# Design review: an antibody Fv against GlnB-like protein 2

Target, nitrogen fixation nifHD region GlnB-like protein 2 from Methanobacterium ivanovii: MKEIIAIIRPNKINRTKEVLDALGFSSMTANAVFGRGRQKAIVGEVTFAIQNKDLREEEGSMRYIPKRMISLVVPDEDASLVVESIMKVNKTGQIGDGKIFVCPIEDAVRVRTKESGEDAIL

Starting Fv, heavy and light variable domains: VH: QVQLQQWGAGLLKPSETLSLTCAVYGGSFTYYWYSWIRQPPGKGLEWIGEINHSGNTNYNPSLKSRVTMSVDTSKNQFSLKVSSVTAADTAVYFCARQPAPHVLPFVWGKGTTVTVSS VL: QSVLTQPPSASGTPGQRVSISCSGSSSNIGRNAVWWYQQLPGTAPKLLIFVNDLRPSGVPDRFSGSKSGTSASLAISGLRSEDEADYYCAAFDDSLNMHVFGTGTKVTVL

Here is the predicted structure of the unmutated complex.
């Protein structure tokens, strides 16, 4: 079993969820998180009241950028399909496209039925 | 790489029962759904049904009364039976694998030609 | 009866773009993802496009899919002789509670 953890752009979350759902991976967790990476906060893209050019020219602070985290557990053979599908939806070629972690899961247990292993994640 | 190998009787008389088997190699049998799809000569594809390793099934409603699918988890195999065949059941029959119910297949078998003689 | 309608044929010369339509309804394409298969003569279908517009690994990027409303389209850019095949769209139909395949399109490379 593999846990797939994707940290992706907020505006990509719904399309990513739709694709995973269409593939039958509807048992996922999604949370609002903040990521720190090479993507800088771009103050100058806000058109509503920022008139201080110095904020735009300043070396971007190492601030946390809003992201979404999706987590799901899948059979080993589905891990590549899930990773590829998330990548195909989220890739723009720009800094901030996100990251996908593929983590081995030793066991899973369904509380209601005591099913274990891959039976528990169906 | 997962592979599907299929076999069964290729020539039947009317009223006989069609019986086909598909084996899964190079991949897990459990946690997936398996379909049978057929293609009459020179015609398009028709979905017959799907089954999982626990024996749960969904069938094409127009075929449901004549179709039975089953699994043998000890052999990593699933099977199709179509009762009371006629010339209209002449087709190439494909087995296939998909990650979930209601999801279309990602992997296909090579097909088995079944002819129902008159 | 087929619930997904495709043109019976399409043709082009090498290097051209060919588009194949797939017309469905609100119970299938309108609600559910579209899949596309290529079938070379005498072979099993091969997945070309999944979930409207995604390509499996190994499928060239000259194949592209789209969906709008109750219709879908497959486009083949830079047409090659090896693209001569039958092409099928597919989707789940909520009303019929079954998978449905399109009528198929034979692509000819002239």
């Amino acid at each position: 079993m593999k846990e797939i953890i994707a940290i992706i752009r907020p505006n990509k979350i719904n399309r990513t969820k739709e694709v995973l759902d269409a593939l039958g991976f509807s048992s996922m967790t999604a949370n609002a998180v903040f990521g720190r990476g090479r993507q800088k906060a771009i103050v100058g893209e806000v058109t509503f009241a920022i008139q201080n050019k110095d904020l735009r020219e300043e070396e971007g602070s190492m601030r946390y950028i809003p992201k979404r985290m999706i987590s799901l557990v899948v059979p080993d053979e589905d891990a590549s399909l899930v990773v590829e599908s998330i990548m195909k939806v989220n890739k723009t070629g720009q800094i901030g496209d996100g990251k996908i972690f593929v983590c081995p899961i030793e066991d899973a247990v369904r509380v209601r039925t005591k099913e274990s292993g891959e039976d528990a994640i169906l | 790489q997962v592979q599907l190998q299929q076999w069964g009787a290729g020539l039947l008389k009317p009223s006989e029962t069609l019986s086909l088997t598909c084996a899964v190699y190079g991949g897990s049998f459990t946690y997936y759904w398996y379909s049978w799809i057929r293609q009459p000569p020179g015609k398009g594809l028709e979905w017959i049904g799907e089954i999982n390793h626990s024996g749960n099934t969904n069938y094409n409603p127009s075929l449901k009364s004549r179709v039975t699918m089953s699994v043998d988890t000890s052999k990593n195999q699933f099977s199709l039976k179509v009762s009371s065949v006629t010339a209209a059941d002449t087709a190439v029959y494909f087995c296939a694998r998909q990650p979930a119910p209601h999801v279309l297949p990602f992997v296909w078998g090579k097909g088995t030609t079944v002819t129902v003689s008159s | 009866q087929s619930v997904l309608t495709q043109p019976p044929s399409a043709s082009g010369t090498p290097g051209q773009r060919v588009s194949i339509s797939c017309s469905g309804s609100s119970s299938n394409i309108g609600r559910n993802a579209v899949w596309w298969y290529q079938q070379l003569p005498g072979t099993a279908p091969k997945l070309l496009i999944f979930v409207n517009d995604l390509r499996p690994s190994g499928v060239p990027d000259r194949f592209s899919g789209s969906k709008s409303g109750t219709s879908a389209s497959l486009a083949i850019s830079g047409l090659r002789s090896e693209d001569e095949a039958d092409y099928y769209c597919a989707a789940f139909d909520d009303s019929l509670n079954m998978h449905v395949f399109g009528t198929g399109t034979k692509v000819t490379v002239l």

The site spanned two target helices and the C-terminal tail. One helix supplied R15, V19, A22 and L23, the other supplied E77, D78, L81, E84 and K88, and the tail added E118, D119 and L122. At the start, CDR-H1 faced E77, D78 and the tail, CDR-H3 reached L23, E77 and L81, and the CDR-L2 region lay across both helices.

All structures here were modeled, so every effect on binding should be read as a prediction, not a measurement. Binder residues are marked heavy or light and numbered sequentially along each chain. Each variant was built on and compared with the reference, meaning the best design at that point.

## CDR-H1 and CDR-H2 along the acidic edge

Heavy Y31S was evaluated, and this variant was predicted to bind about as strongly as the reference, the starting Fv. The CDR-H1 tyrosine had rested against target E118, D119 and L122. Serine instead touched target P75 and hydrogen-bonded to E118, while other heavy residues gained contacts with target E77 and L81. These gains may have offset the loss of the ring. The mutation was not kept.

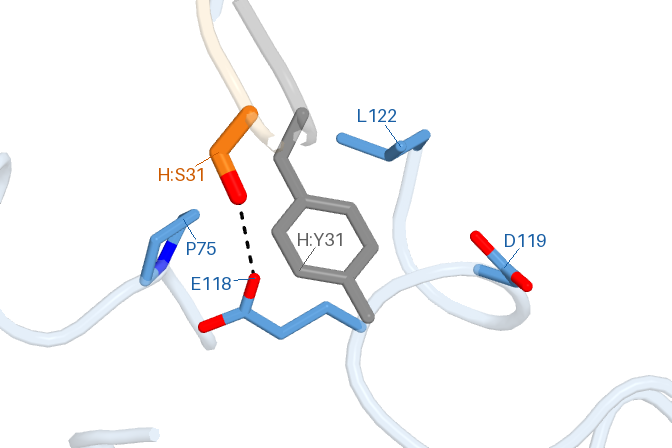
Heavy Y31S, with the old side chain in gray, the new one in orange, and target P75, E118, D119 and L122 in blue. Dashes in these pictures mark polar contacts in a single prediction; only those that persist from model to model count as bonds in the text.

With the heavy G26H variant, binding was expected to stay level with the reference. Glycine and histidine both only grazed target E77, so the added ring found no real partner. Elsewhere, some packing against target V19, E77 and E118 disappeared, and light R55 came near the similarly charged target K88, at no evident net cost. Glycine stayed.

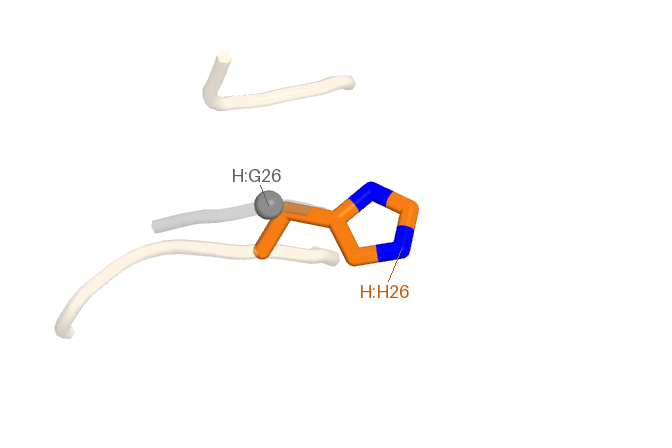
Heavy G26H, with no target residue near enough to be drawn.

The modeled interaction between the target and the heavy H53K variant was essentially unaffected. In CDR-H2, histidine had scarcely reached target D119 and L122, whereas the longer, positive lysine formed a salt bridge with D119. Charge pairs at an interface rim often return little more than the cost of displacing water, which may have applied here. The reference was unchanged.

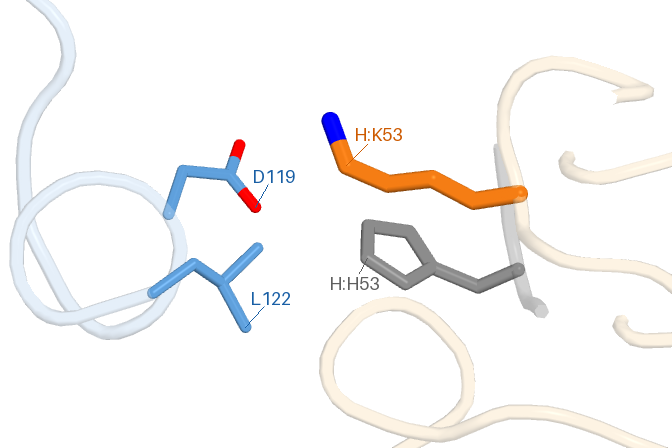
Heavy H53K beside target D119 and L122.

## CDR-H3 at target L23

Where heavy V103F was made, predicted affinity fell sharply. Valine had sat against target L23, but with phenylalanine the Fv could not be placed reliably on the target. The ring may have been too large for the space, or may have altered the loop, although so uncertain a model could not show which. Valine was retained.

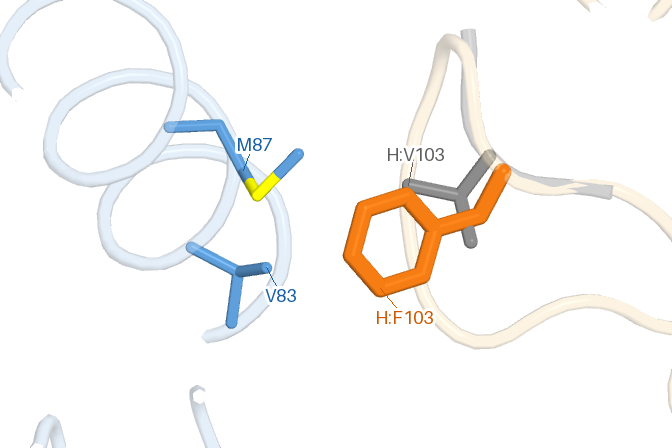
Heavy V103F, with the old binder laid onto the new pose and target V83 and M87 drawn.

## CDR-H1 backbone and CDR-L3

When heavy S28H was introduced, the computed complex was about as tight as the reference. The backbone hydrogen bond to target E77 survived, as such bonds often do when a side chain changes, and histidine added packing against that glutamate. Heavy Y31 and light V51 gained hydrogen bonds to target E118 and R15, respectively, while heavy Y32 lost its packing with target D78. The exchange appeared even, and serine remained.

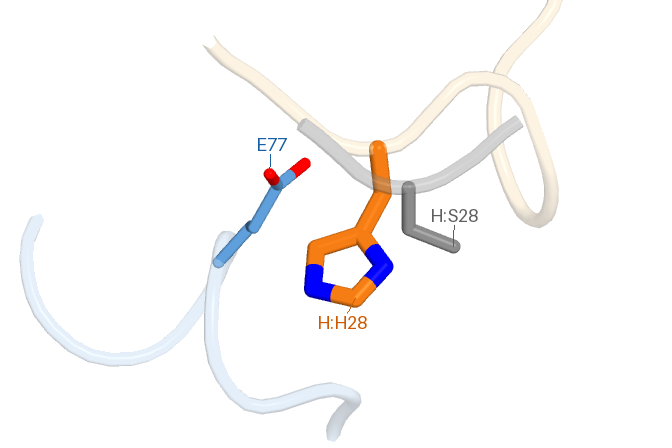
Heavy S28H next to target E77.

On evaluation, light H99D was predicted to bind about as well as the reference. Neither residue at this CDR-L3 position held a lasting contact with the target. Even so, heavy V103 left target L23, heavy Y31 hydrogen-bonded to target E118, and backbone hydrogen bonds linked heavy Y31 to target K40 and heavy P99 to target R38. This suggested a shifted pose, but the contacts did not explain the even result. The mutation was set aside.

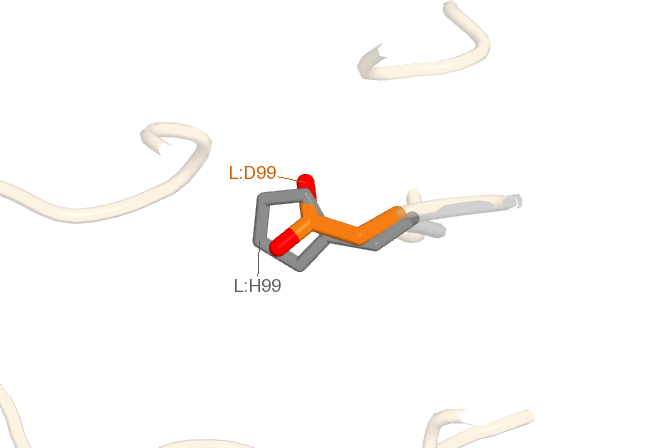
Light H99D, with the old binder overlaid on the new pose and no target residue close enough to show.

## CDR-H3 and the hydrophobic patch

Once heavy V103L was in place, binding was expected to decrease greatly relative to the reference. The valine contact with target L23 again gave way to a complex with no dependable arrangement. Leucine and phenylalanine are both hydrophobic, but both are larger than valine and lack its branch at the beta carbon. Size or shape therefore seemed to matter beyond hydrophobicity alone, and valine stayed.

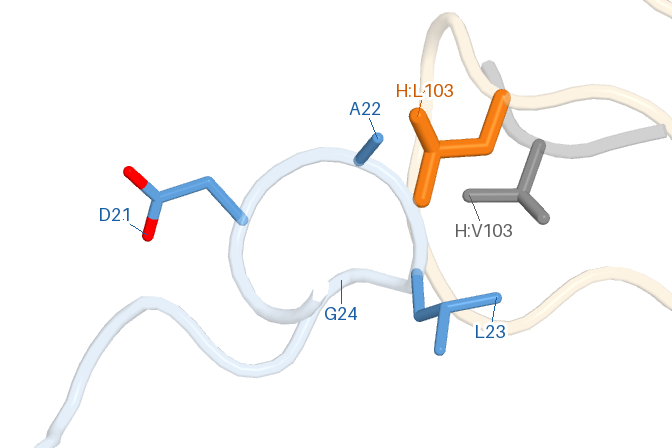
Heavy V103L with target D21, A22, L23 and G24.

The predicted interaction between the target and the heavy P99L variant benefited. Proline had only skirted target L23, F25, D78 and L81, while leucine settled against L23 and F25. Its longer nonpolar side chain probably buried surface that proline could not cover, though freeing the backbone from the proline ring may also have helped. This variant became the reference.

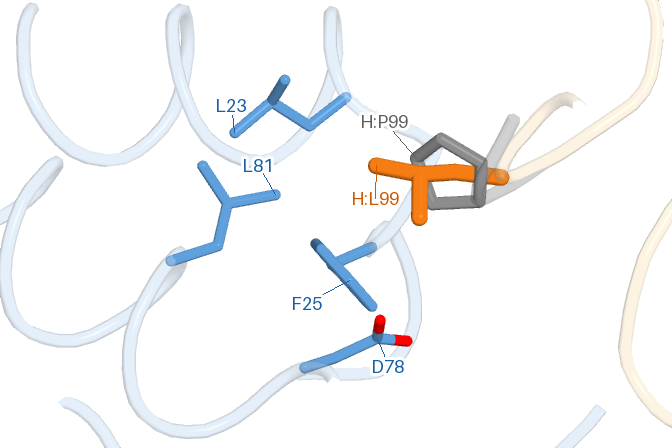
Heavy P99L among target L23, F25, D78 and L81.

Where heavy P105Y was added, modeled affinity climbed. Proline had made no consistent contact, but tyrosine lay against target L23 and L81, both of which the neighboring heavy F106 gave up. Light W35 also met target L23, and heavy T30 gained a hydrogen bond to target D119. A plausible reading was that an aromatic ring covered the leucines better from heavy position 105 than from 106. The reference now carried heavy P99L and P105Y.

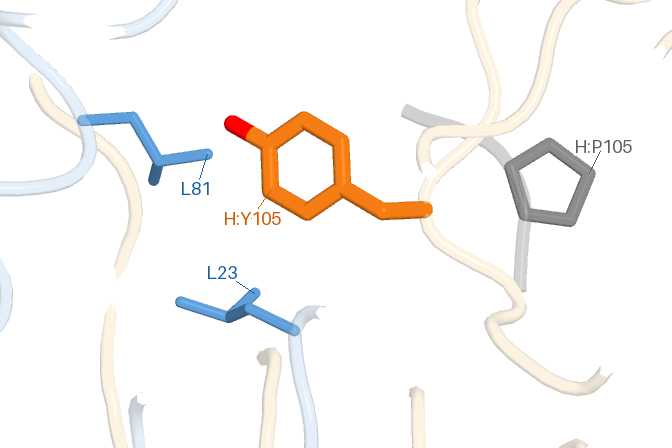
Heavy P105Y with target L23 and L81.

## CDR-H1 at target E77 and D78

When heavy Y32H was introduced, the complex was predicted to be slightly tighter. Histidine kept the tyrosine's packing with target E77 and its hydrogen bond to D78, but no longer pressed against D78. Heavy R97 moved its salt bridge from target E77 to D78, and heavy V2 came against E77. The heavy T30 bond to target D119 and the light F50 contact with target L81 were lost. The smaller ring may have let its neighbors fit the acidic pair a little better. The mutation joined the reference.

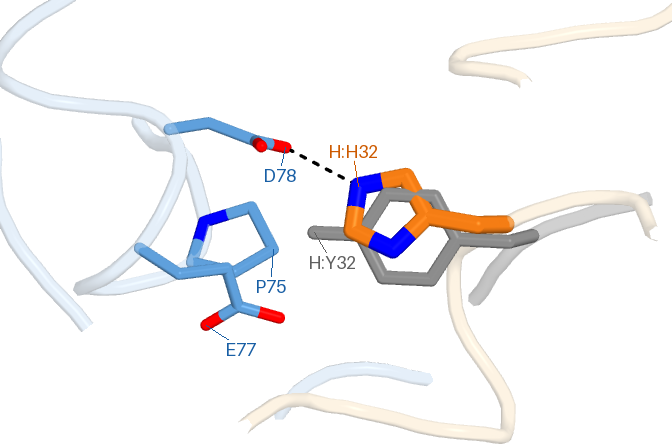
Heavy Y32H near target P75, E77 and D78.

Heavy S28L was evaluated, and its computed binding roughly matched the reference. Leucine preserved the backbone hydrogen bond to target E77 and traded the serine's hydrogen bond to E118 for packing against P75 and E118. Heavy Y31 lost contact with target I121, and light S57 lost its hydrogen bond to target E84. Together with the histidine variant, this suggested that side-chain identity mattered little at heavy 28. Serine was kept.

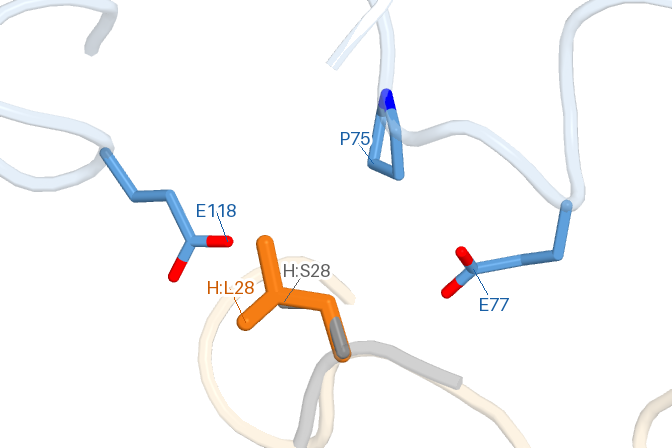
Heavy S28L alongside target P75, E77 and E118.

For the heavy H32R variant, binding was expected to remain level with the reference. Arginine replaced the histidine's packing and hydrogen bond with salt bridges to target E77 and D78. Heavy R97 regained its bridge to E77 and heavy Y31 engaged target D119, but heavy V2, S28 and Y31 lost contacts with target E77, E118 and P75, respectively. Better charge pairing was perhaps canceled by those losses. Histidine stayed.

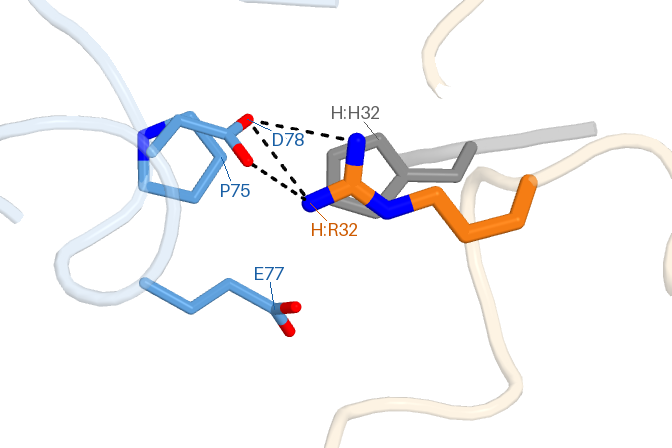
Heavy H32R with target P75, E77 and D78.

## The heavy chain at the target's tail

The interaction of the heavy T30I variant with the target was predicted to be unaffected. Threonine had only brushed target E118, D119 and L122. Isoleucine made closer contact with E118 and D119, and heavy H32 added packing with target D78. A nonpolar side chain presumably gained little from lying against charged residues, and it was not adopted.

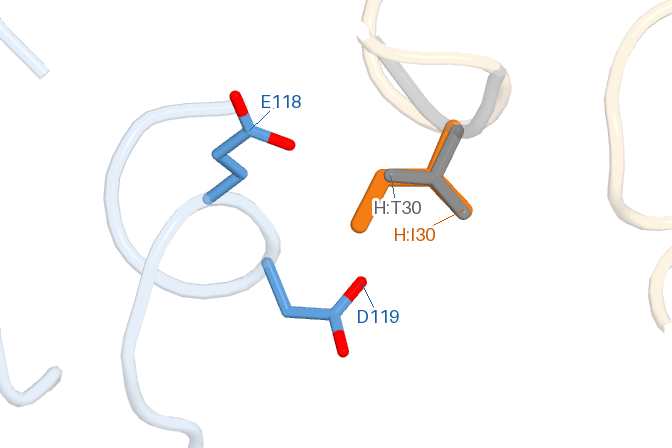
Heavy T30I beside target E118 and D119.

Where heavy H53R was made, predicted affinity was preserved. Arginine turned the histidine's marginal approach to target D119 and L122 into a salt bridge with D119, as lysine had on the starting Fv. Both results pointed to this charge pair being worth little overall. The reference stood.

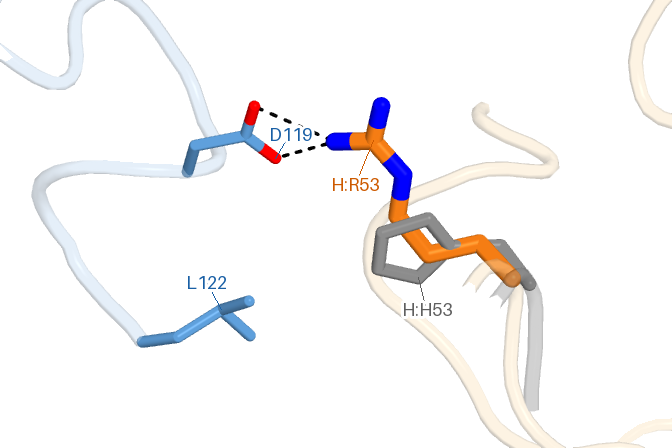
Heavy H53R near target D119 and L122.

## The interface as a whole

The best design combined heavy P99L, P105Y and Y32H with the original light chain, and its modeled interface was a confident one. It was predicted to bind far better than the starting Fv.

Best design: VH: QVQLQQWGAGLLKPSETLSLTCAVYGGSFTYHWYSWIRQPPGKGLEWIGEINHSGNTNYNPSLKSRVTMSVDTSKNQFSLKVSSVTAADTAVYFCARQLAPHVLYFVWGKGTTVTVSS VL: QSVLTQPPSASGTPGQRVSISCSGSSSNIGRNAVWWYQQLPGTAPKLLIFVNDLRPSGVPDRFSGSKSGTSASLAISGLRSEDEADYYCAAFDDSLNMHVFGTGTKVTVL

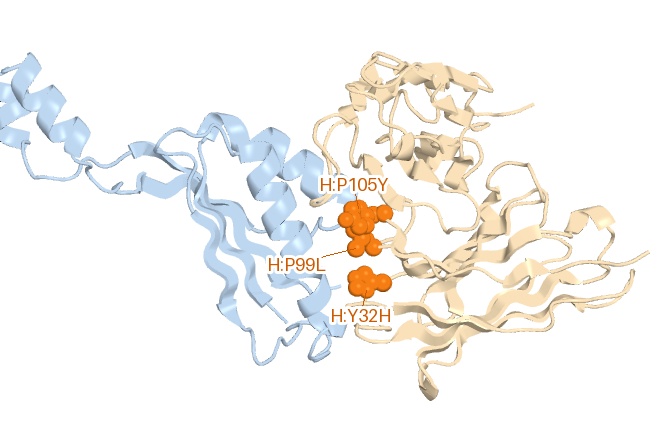
The whole final complex, with the target in pale blue, the binder in pale orange, and the side chains changed by heavy Y32H, P99L and P105Y as orange spheres.

Above all, the predictions favored well-fitted nonpolar cover for target L23, F25 and L81: leucine at heavy 99, a tyrosine ring at heavy 105 and a compact valine at heavy 103. Light W35, F50, V51 and L54 extended that cover along the helix bearing target V19 and L23. Light D53, R55 and S57 made polar links to target R15, K88 and E84, respectively, although none of these light positions was varied.

At target E77 and D78, the favored arrangement used the backbone of heavy 28, the positive charge of heavy R97 and a hydrogen-bonding side chain at heavy 32, where histidine was slightly ahead of tyrosine and about level with arginine. Added salt bridges or nonpolar bulk along the acidic edge brought no clear predicted gain. The change to avoid was enlarging heavy V103, where both leucine and phenylalanine were predicted to weaken binding severely.